Client: How does a nanobody grip a surface where acidic side chains sit right beside greasy ones, with basic residues close by? My target is a Dam-replacing protein HTH domain-containing protein from Eubacteriales, possibly just one domain of it.

Target: MSTLNRNTWIEDVFDCLIKIEGAIFSLDDVYQFETHLSKLHPNNRNVKAKIRQQLQFLRDDGKLEFVNDYGTYRKLF

Starting nanobody: QVQLQESGGGLVQAGGSLRLSCTTSGLSLGNTRLSWFRQAPGEEREFVGAIHRILGLTDYADSVKGRFTISRDNAKNTFYLQMNSLKTEDTAVYYCAAGEPFAKGRAERYDYWGQGTQVTVSS

Here is the predicted structure of the unmutated complex.
């Protein structure tokens, strides 16, 4: 038996941040995982929008902060 | 380096409860997924549940939802499996495992395993 969604979106986006080097990263750094995230979540038709949404949730959960409103972030973990 | 050690297994009556512990050492930031698996004689290893080490989010196999709870104590480098309302079909060797990013219910994505602890549920 197989499921289409093995992990939640927030977990998978967070794990992308683990694989990005450095405390500061860009939205484009996370977008490099777009194909990978699409395979993990095949029912989603706009992965980039979902990534942005999850980064907002991670900010609200205290795992990162927005350095600016233009796609630059700082890890708080 | 990475070491996992289960404890808390034993014999318990159906309907009873048991808490397993997994003490970890040597985990890196990349070991974000901590999971329990189980294996009954003659069967493949089965996913039981997982906790994201950093986010604290949990997930459970349908067969144990509502009965089993995973929690963690990061100060003690330990995570737990609380098993309630145990059934005879829960009889198995239980393993804790630590995995890479994106690992969840897939045993092949877990690099580090404990030795296992036996849980036997009698009727």
């Amino acid at each position: 038996m197989s499921t289409l969604n093995r992990n939640t979106w927030i977990e998978d986006v967070f794990d992308c941040l683990i694989k990005i080097e450095g405390a500061i990263f860009s939205l484009d750094d996370v977008y490099q995982f777009e194909t990978h995230l699409s395979k993990l979540h095949p029912n989603n038709r706009n992965v980039k929008a979902k990534i942005r949404q999850q980064l907002q949730f991670l900010r609200d959960d205290g795992k990162l902060e927005f350095v600016n409103d233009y796609g630059t972030y700082r890890k708080l973990f | 380096q990475v070491q996992l050690q289960e404890s808390g297994g034993g014999l318990v009556q159906a309907g009873g409860s048991l808490r397993l512990s997994c003490t970890t050492s040597g985990l890196s930031l990349g070991n974000t997924r901590l999971s329990w698996f189980r294996q009954a004689p003659g069967e493949e290893r089965e996913f039981v549940g997982a906790i994201h080490r950093i986010l604290g989010l949990t997930d459970y196999a349908d067969s144990v939802k509502g009965r089993f709870t995973i929690s963690r104590d990061n100060a003690k480098n330990t995570f737990y499996l609380q098993m309630n309302s145990l059934k005879t079909e829960d009889t198995a060797v239980y393993y804790c495992a630590a995995g890479e990013p994106f690992a969840k219910g897939r045993a092949e994505r877990y690099d580090y395993w404990g030795q296992g602890t036996q849980v036997t549920v009698s009727s």

Consultant: It has to cover the nonpolar patches without leaving buried charges unpaired. Every structure and outcome here is computed, and nothing about binding is measured. Numbering runs sequentially along each chain, without an antibody scheme.

Client: The first step makes F102W and G105V in the binder's CDR3. F102 lies against the target's D12, D15, C16, K19, H36 and L40, while G105 has no consistent partner. What happens?

Consultant: The pair ranks better and becomes the current lead. W102 keeps those neighbours, reaches target F33 and hydrogen-bonds to the backbone of D12, while V105 meets target N5. The larger ring probably fills its site more fully, but either mutation could be responsible.

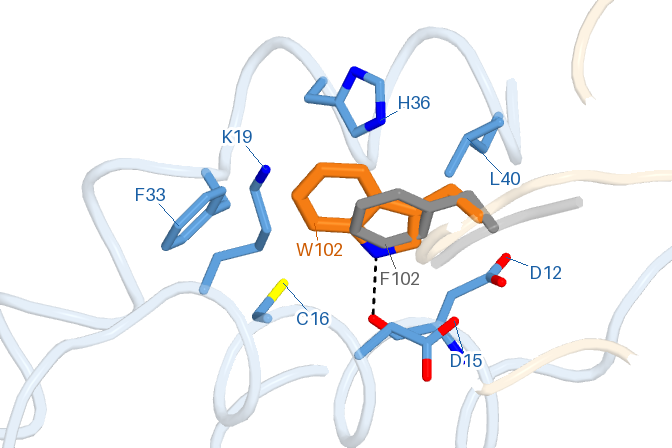
F102W among target D12, D15, F33 and H36, with the old side chain gray, the new one orange and target residues blue. Only one of the repeated predictions is pictured each time, with dashes for its possible hydrogen bonds; the discussion ignores those that don't recur across predictions.

Client: What about W102E, putting an acid where that ring meets target C16, F33, H36 and L40?

Consultant: It ranks worse, so W102 stays. Glutamate forms a salt bridge with target K19 but gives up the ring's packing, and some CDR1 contacts go too. Charge pairing seems a poor substitute for filling this site.

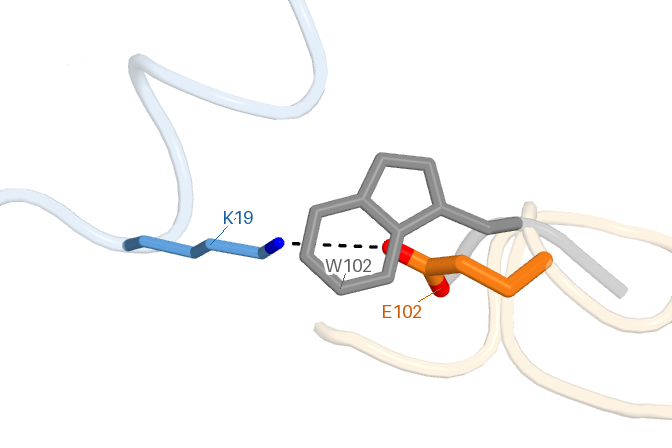
W102E beside target K19, with the old binder superimposed on the new pose.

Client: Binder P101 rests on target D15, I18 and K19. How does P101L do?

Consultant: The ranking is essentially unchanged, and proline is kept. Leucine touches the same residues, while binder T32 loses target I18. The extra bulk apparently finds nothing new to cover.

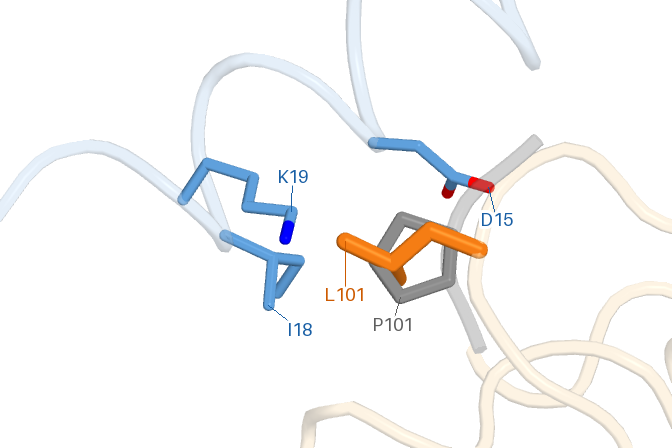
P101L with target D15, I18 and K19.

Client: Next come R33H and I54Y. In CDR1, R33 pairs with target D12 and D15 and hydrogen-bonds to N7; in CDR2, I54 leans on target F14.

Consultant: This step ranks better, and both mutations carry forward. H33 gives up the salt bridges and the bond to N7 but hydrogen-bonds to D15, and Y54 spans target F14 and I18. Binder L55 gains target I10, while binder L29 and T32 lose contacts. Wider nonpolar coverage may explain the gain, though neither mutation is tested alone.

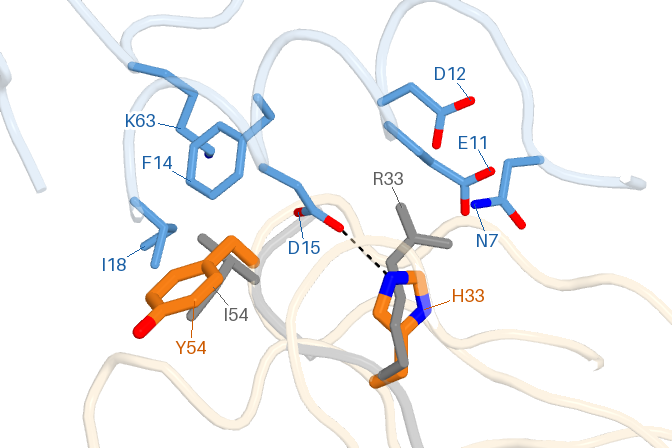
R33H and I54Y with target N7, D12, F14, D15 and I18.

Client: Binder L29, in CDR1, now only grazes target I18. What does L29I do?

Consultant: It ranks far worse, with no reliable placement of the binder. The contacts don't explain this. Branching nearer the backbone might disturb the loop's shape, but that is a guess.

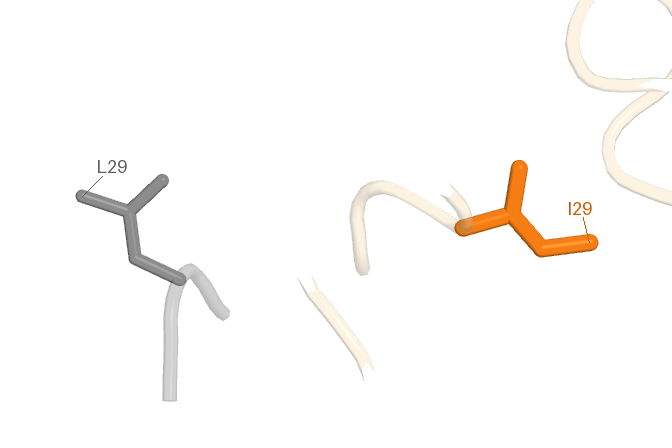
L29I overlaid on the earlier design's pose, with no target residue near enough to draw.

Client: And L55F? That CDR2 leucine nestles among target I10, E11, F14 and K63.

Consultant: Far worse than the current lead. The prediction gives no trustworthy complex, so there are no new contacts to read. Phenylalanine is still nonpolar, which suggests that size or shape matters here.

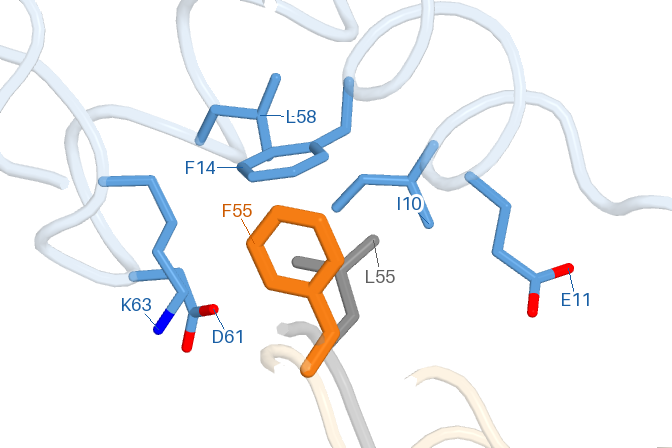
L55F overlaid on the earlier design's pose, near target I10, E11, F14 and K63.

Client: Suppose L29Y comes with L55R, changing both the light touch on target I18 and the packing around target I10, E11 and F14.

Consultant: That combination ranks far worse, and its docking is uncertain. Arginine could in principle pair with E11, but it would also bring charge beside nonpolar residues and target K63. The tyrosine may share the blame.

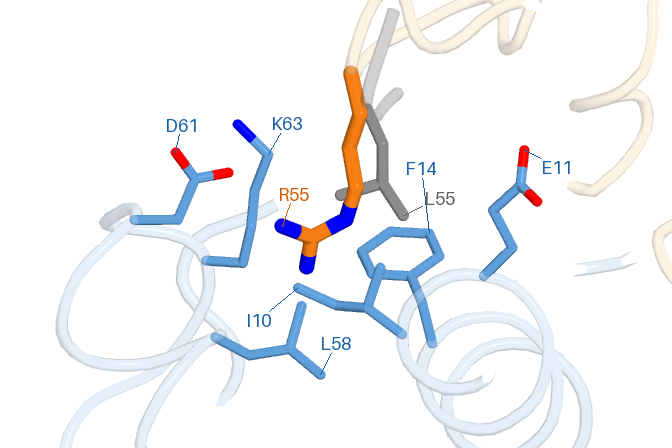
L55R overlaid on the earlier design's pose, near target E11, F14, D61 and K63.

Client: H52 in CDR2 sits against target E11 and F14 and hydrogen-bonds to D15. How does H52N fare?

Consultant: The design ranks worse. Asparagine only brushes E11, and although binder T32 regains a hydrogen bond to D15, position 52 loses its own. Histidine's ring probably supplies both reach and packing surface that the smaller amide lacks.

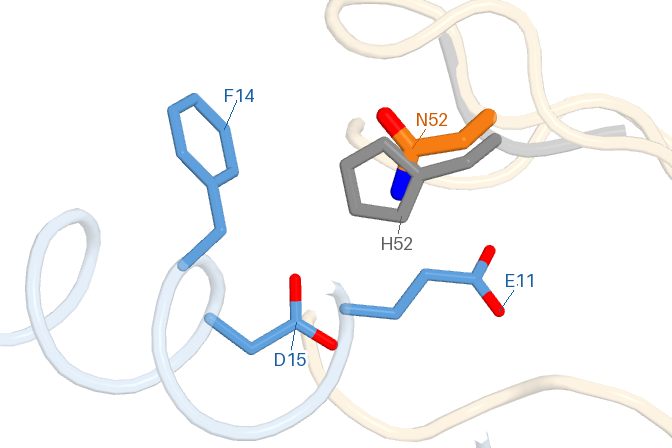
H52N with target E11, F14 and D15.

Client: What if L55A trims the side chain lying against target I10, E11, F14 and K63?

Consultant: It ranks far worse, and no dependable binding arrangement emerges. A methyl group is presumably too short to cover the patch that leucine occupies.

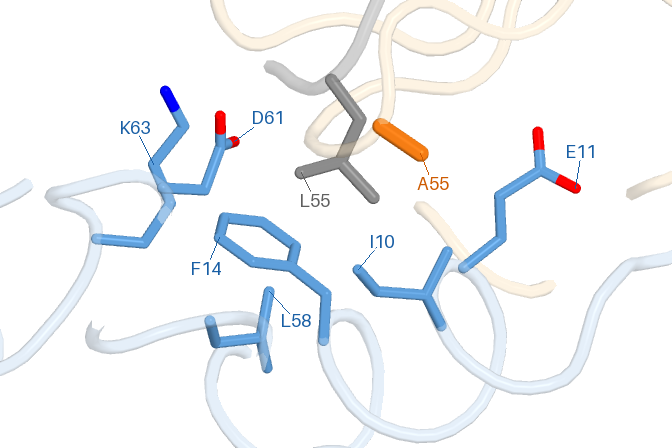
L55A overlaid on the earlier design's pose, near target I10, F14 and L58.

Client: Another step combines L29I, at the fringe of target I18, with L55W, on the patch around target I10 and F14.

Consultant: The result ranks far worse, again without a credible complex. Tryptophan may crowd the patch, but L29I is already damaging alone, so this says little about tryptophan itself.

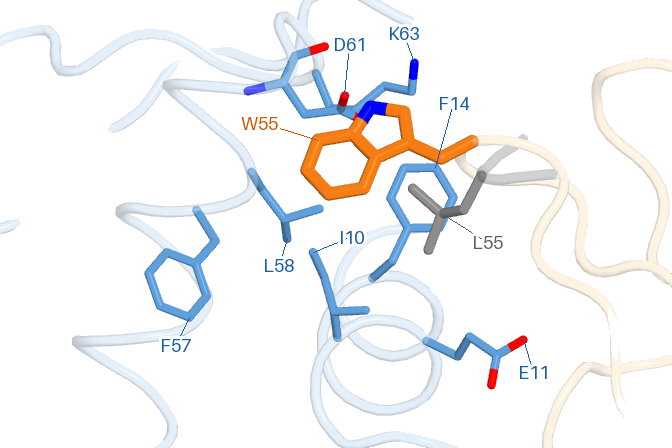
L55W overlaid on the earlier design's pose, near target I10, F14, F57 and L58.

Client: How about L55E with D59L? Binder L55 covers that same patch beside target E11, and D59, also in CDR2, forms a salt bridge with target R6.

Consultant: Together they rank far worse, leaving the binder's position unresolved. Glutamate may be repelled by E11, and leucine cannot pair with R6. This step cannot separate those costs.

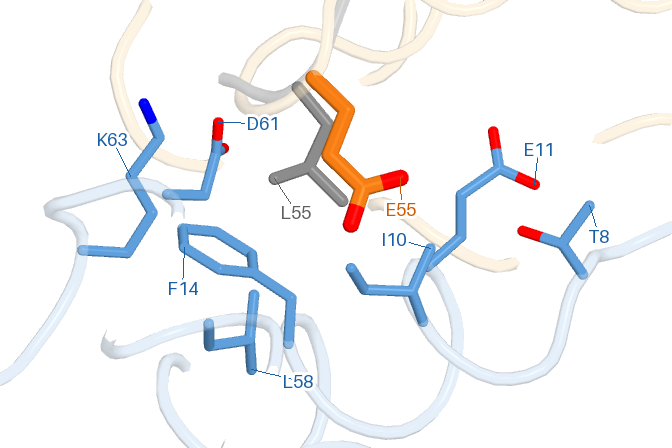
L55E overlaid on the earlier design's pose, near target I10, E11, F14 and D61.

Client: K104D reverses a charge in CDR3. The lysine lies along target R6 and N7, hydrogen-bonds to the R6 backbone and makes a salt bridge with E11.

Consultant: The reversal ranks far worse and yields no convincing pose. Aspartate is shorter, cannot donate that hydrogen bond and would face another acid in E11, all plausible reasons for the drop.

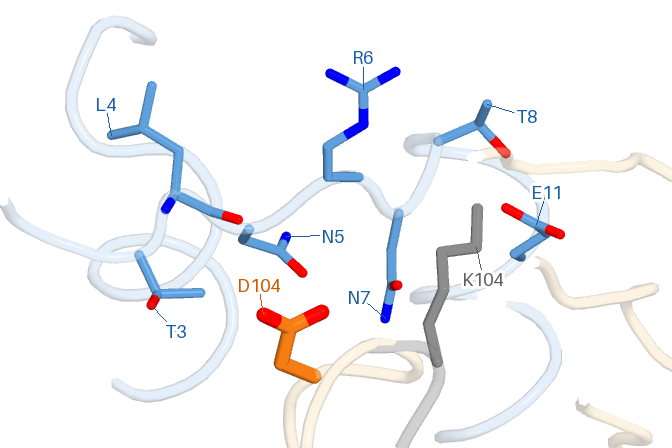
K104D overlaid on the earlier design's pose, near target R6, N7 and E11.

Client: What about L29F with L55F, replacing the leucine that skims target I18 and the one against target I10 and F14?

Consultant: This ranks far worse too, though here there is a pose to inspect. F29 packs against I18, and F55 keeps leucine's neighbours and adds target L58. However, binder H33 loses its bond to target D15, and binder W102 loses target D12. The rings may gain local contact by shifting the rest of the interface.

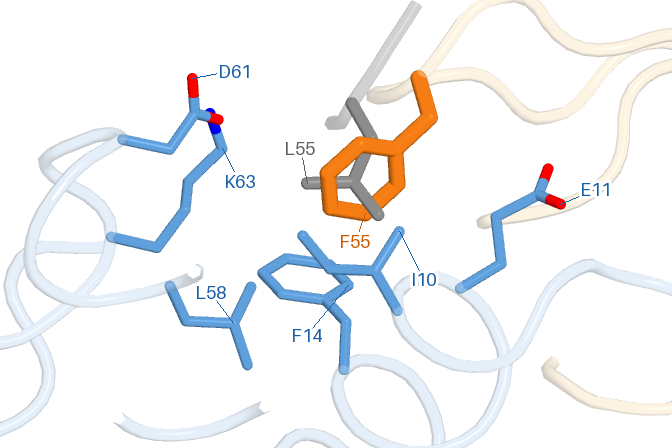
L55F with target I10, E11, F14, L58 and K63.

Client: Binder H33 hydrogen-bonds to target D15 in the current lead. What comes of H33Y?

Consultant: It ranks better and takes over as the current lead. Y33 bonds to target N7 and E11 in place of D15. Its hydroxyl reaches farther and can both donate and accept, which likely suits this cluster of amide and acid groups.

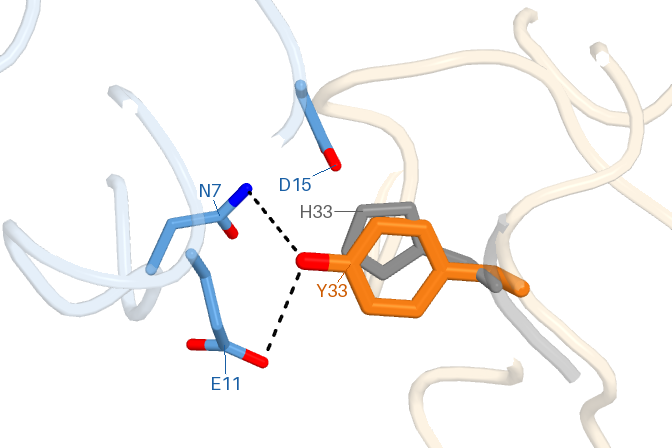
H33Y with target N7, E11 and D15.

Client: Then Y33S and D59G change the side chain bonded to target N7 and E11 and the one paired with target R6.

Consultant: That step ranks far worse. S33 finds no lasting partner, and G59 merely skims target T3 and L4. Binder Y60 and K104 also lose contacts with R6, and binder Y54 leaves target F77. Both replacements seem too short for the old partners, though their separate effects are unknown.

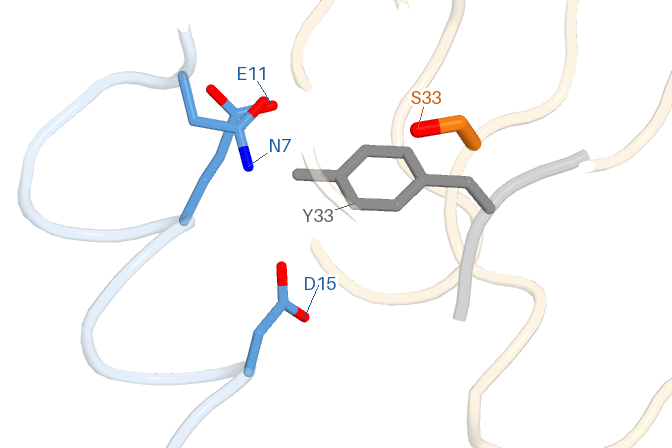
Y33S with target N7, E11 and D15.

Client: And Y54W with D59Y? In the current lead, Y54 covers target F14, I18 and F77, while D59 has its salt bridge to target R6.

Consultant: The pair ranks worse and is set aside. W54 retains only F14. Y59 lies against target R6 and E11 and hydrogen-bonds to E11, but the salt bridge is gone. Binder Y33 and K104 gain polar contacts, while binder L55 slips off target I10 and binder Y60 loses R6. The new bonds apparently fail to repay those losses.

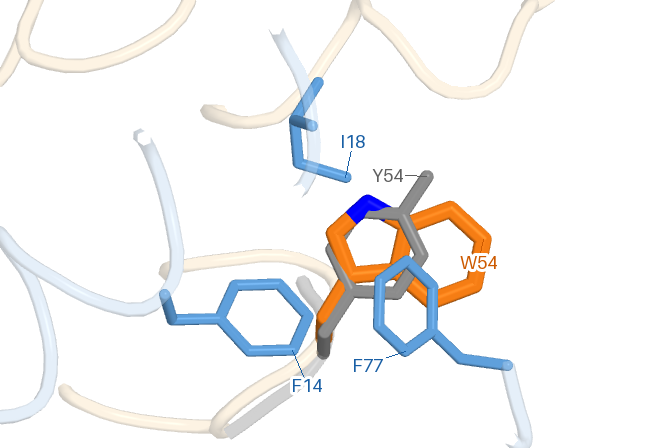
Y54W with target F14, I18 and F77.

Client: Which design comes out best overall?

Consultant: The one carrying R33Y, I54Y, F102W and G105V, with position 33 reached by way of histidine. It ranks far better than the start, and its interface is predicted with confidence.

Final nanobody: QVQLQESGGGLVQAGGSLRLSCTTSGLSLGNTYLSWFRQAPGEEREFVGAIHRYLGLTDYADSVKGRFTISRDNAKNTFYLQMNSLKTEDTAVYYCAAGEPWAKVRAERYDYWGQGTQVTVSS

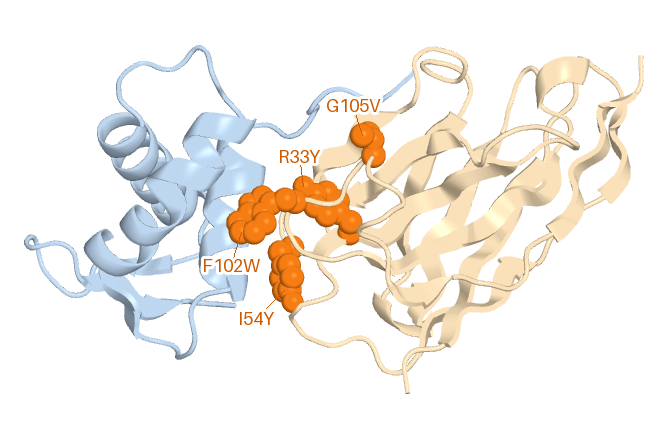
The whole final complex, with the target pale blue, the binder pale orange and side chains that differ from the start as orange spheres.

Client: So what does this target want from a binder?

Consultant: The predictions favor well-fitted packing with polar partners alongside. In CDR3, they favor a large aromatic at 102, against target C16, F33, H36 and L40, and lysine at 104, linking target E11 to the R6 backbone. In CDR2, leucine at 55 and tyrosine at 54 cover the patch around target F14, histidine at 52 reaches target D15, and aspartate at 59 pairs with target R6. In CDR1, tyrosine at 33 bridges target N7 and E11. Support for binder Y54, D59 and V105 comes only from paired mutations, as does the preference for tryptophan over phenylalanine at 102.

The predictions argue against acids at binder positions 102 and 104, and against shortening the polar side chains that reach the target. They also favor leaving L55 and L29 alone: every variant changing either ranks far worse, even though L29 hardly meets the target. Position 101 tolerates leucine without benefit, and added bulk is best avoided wherever it costs contacts elsewhere in the interface.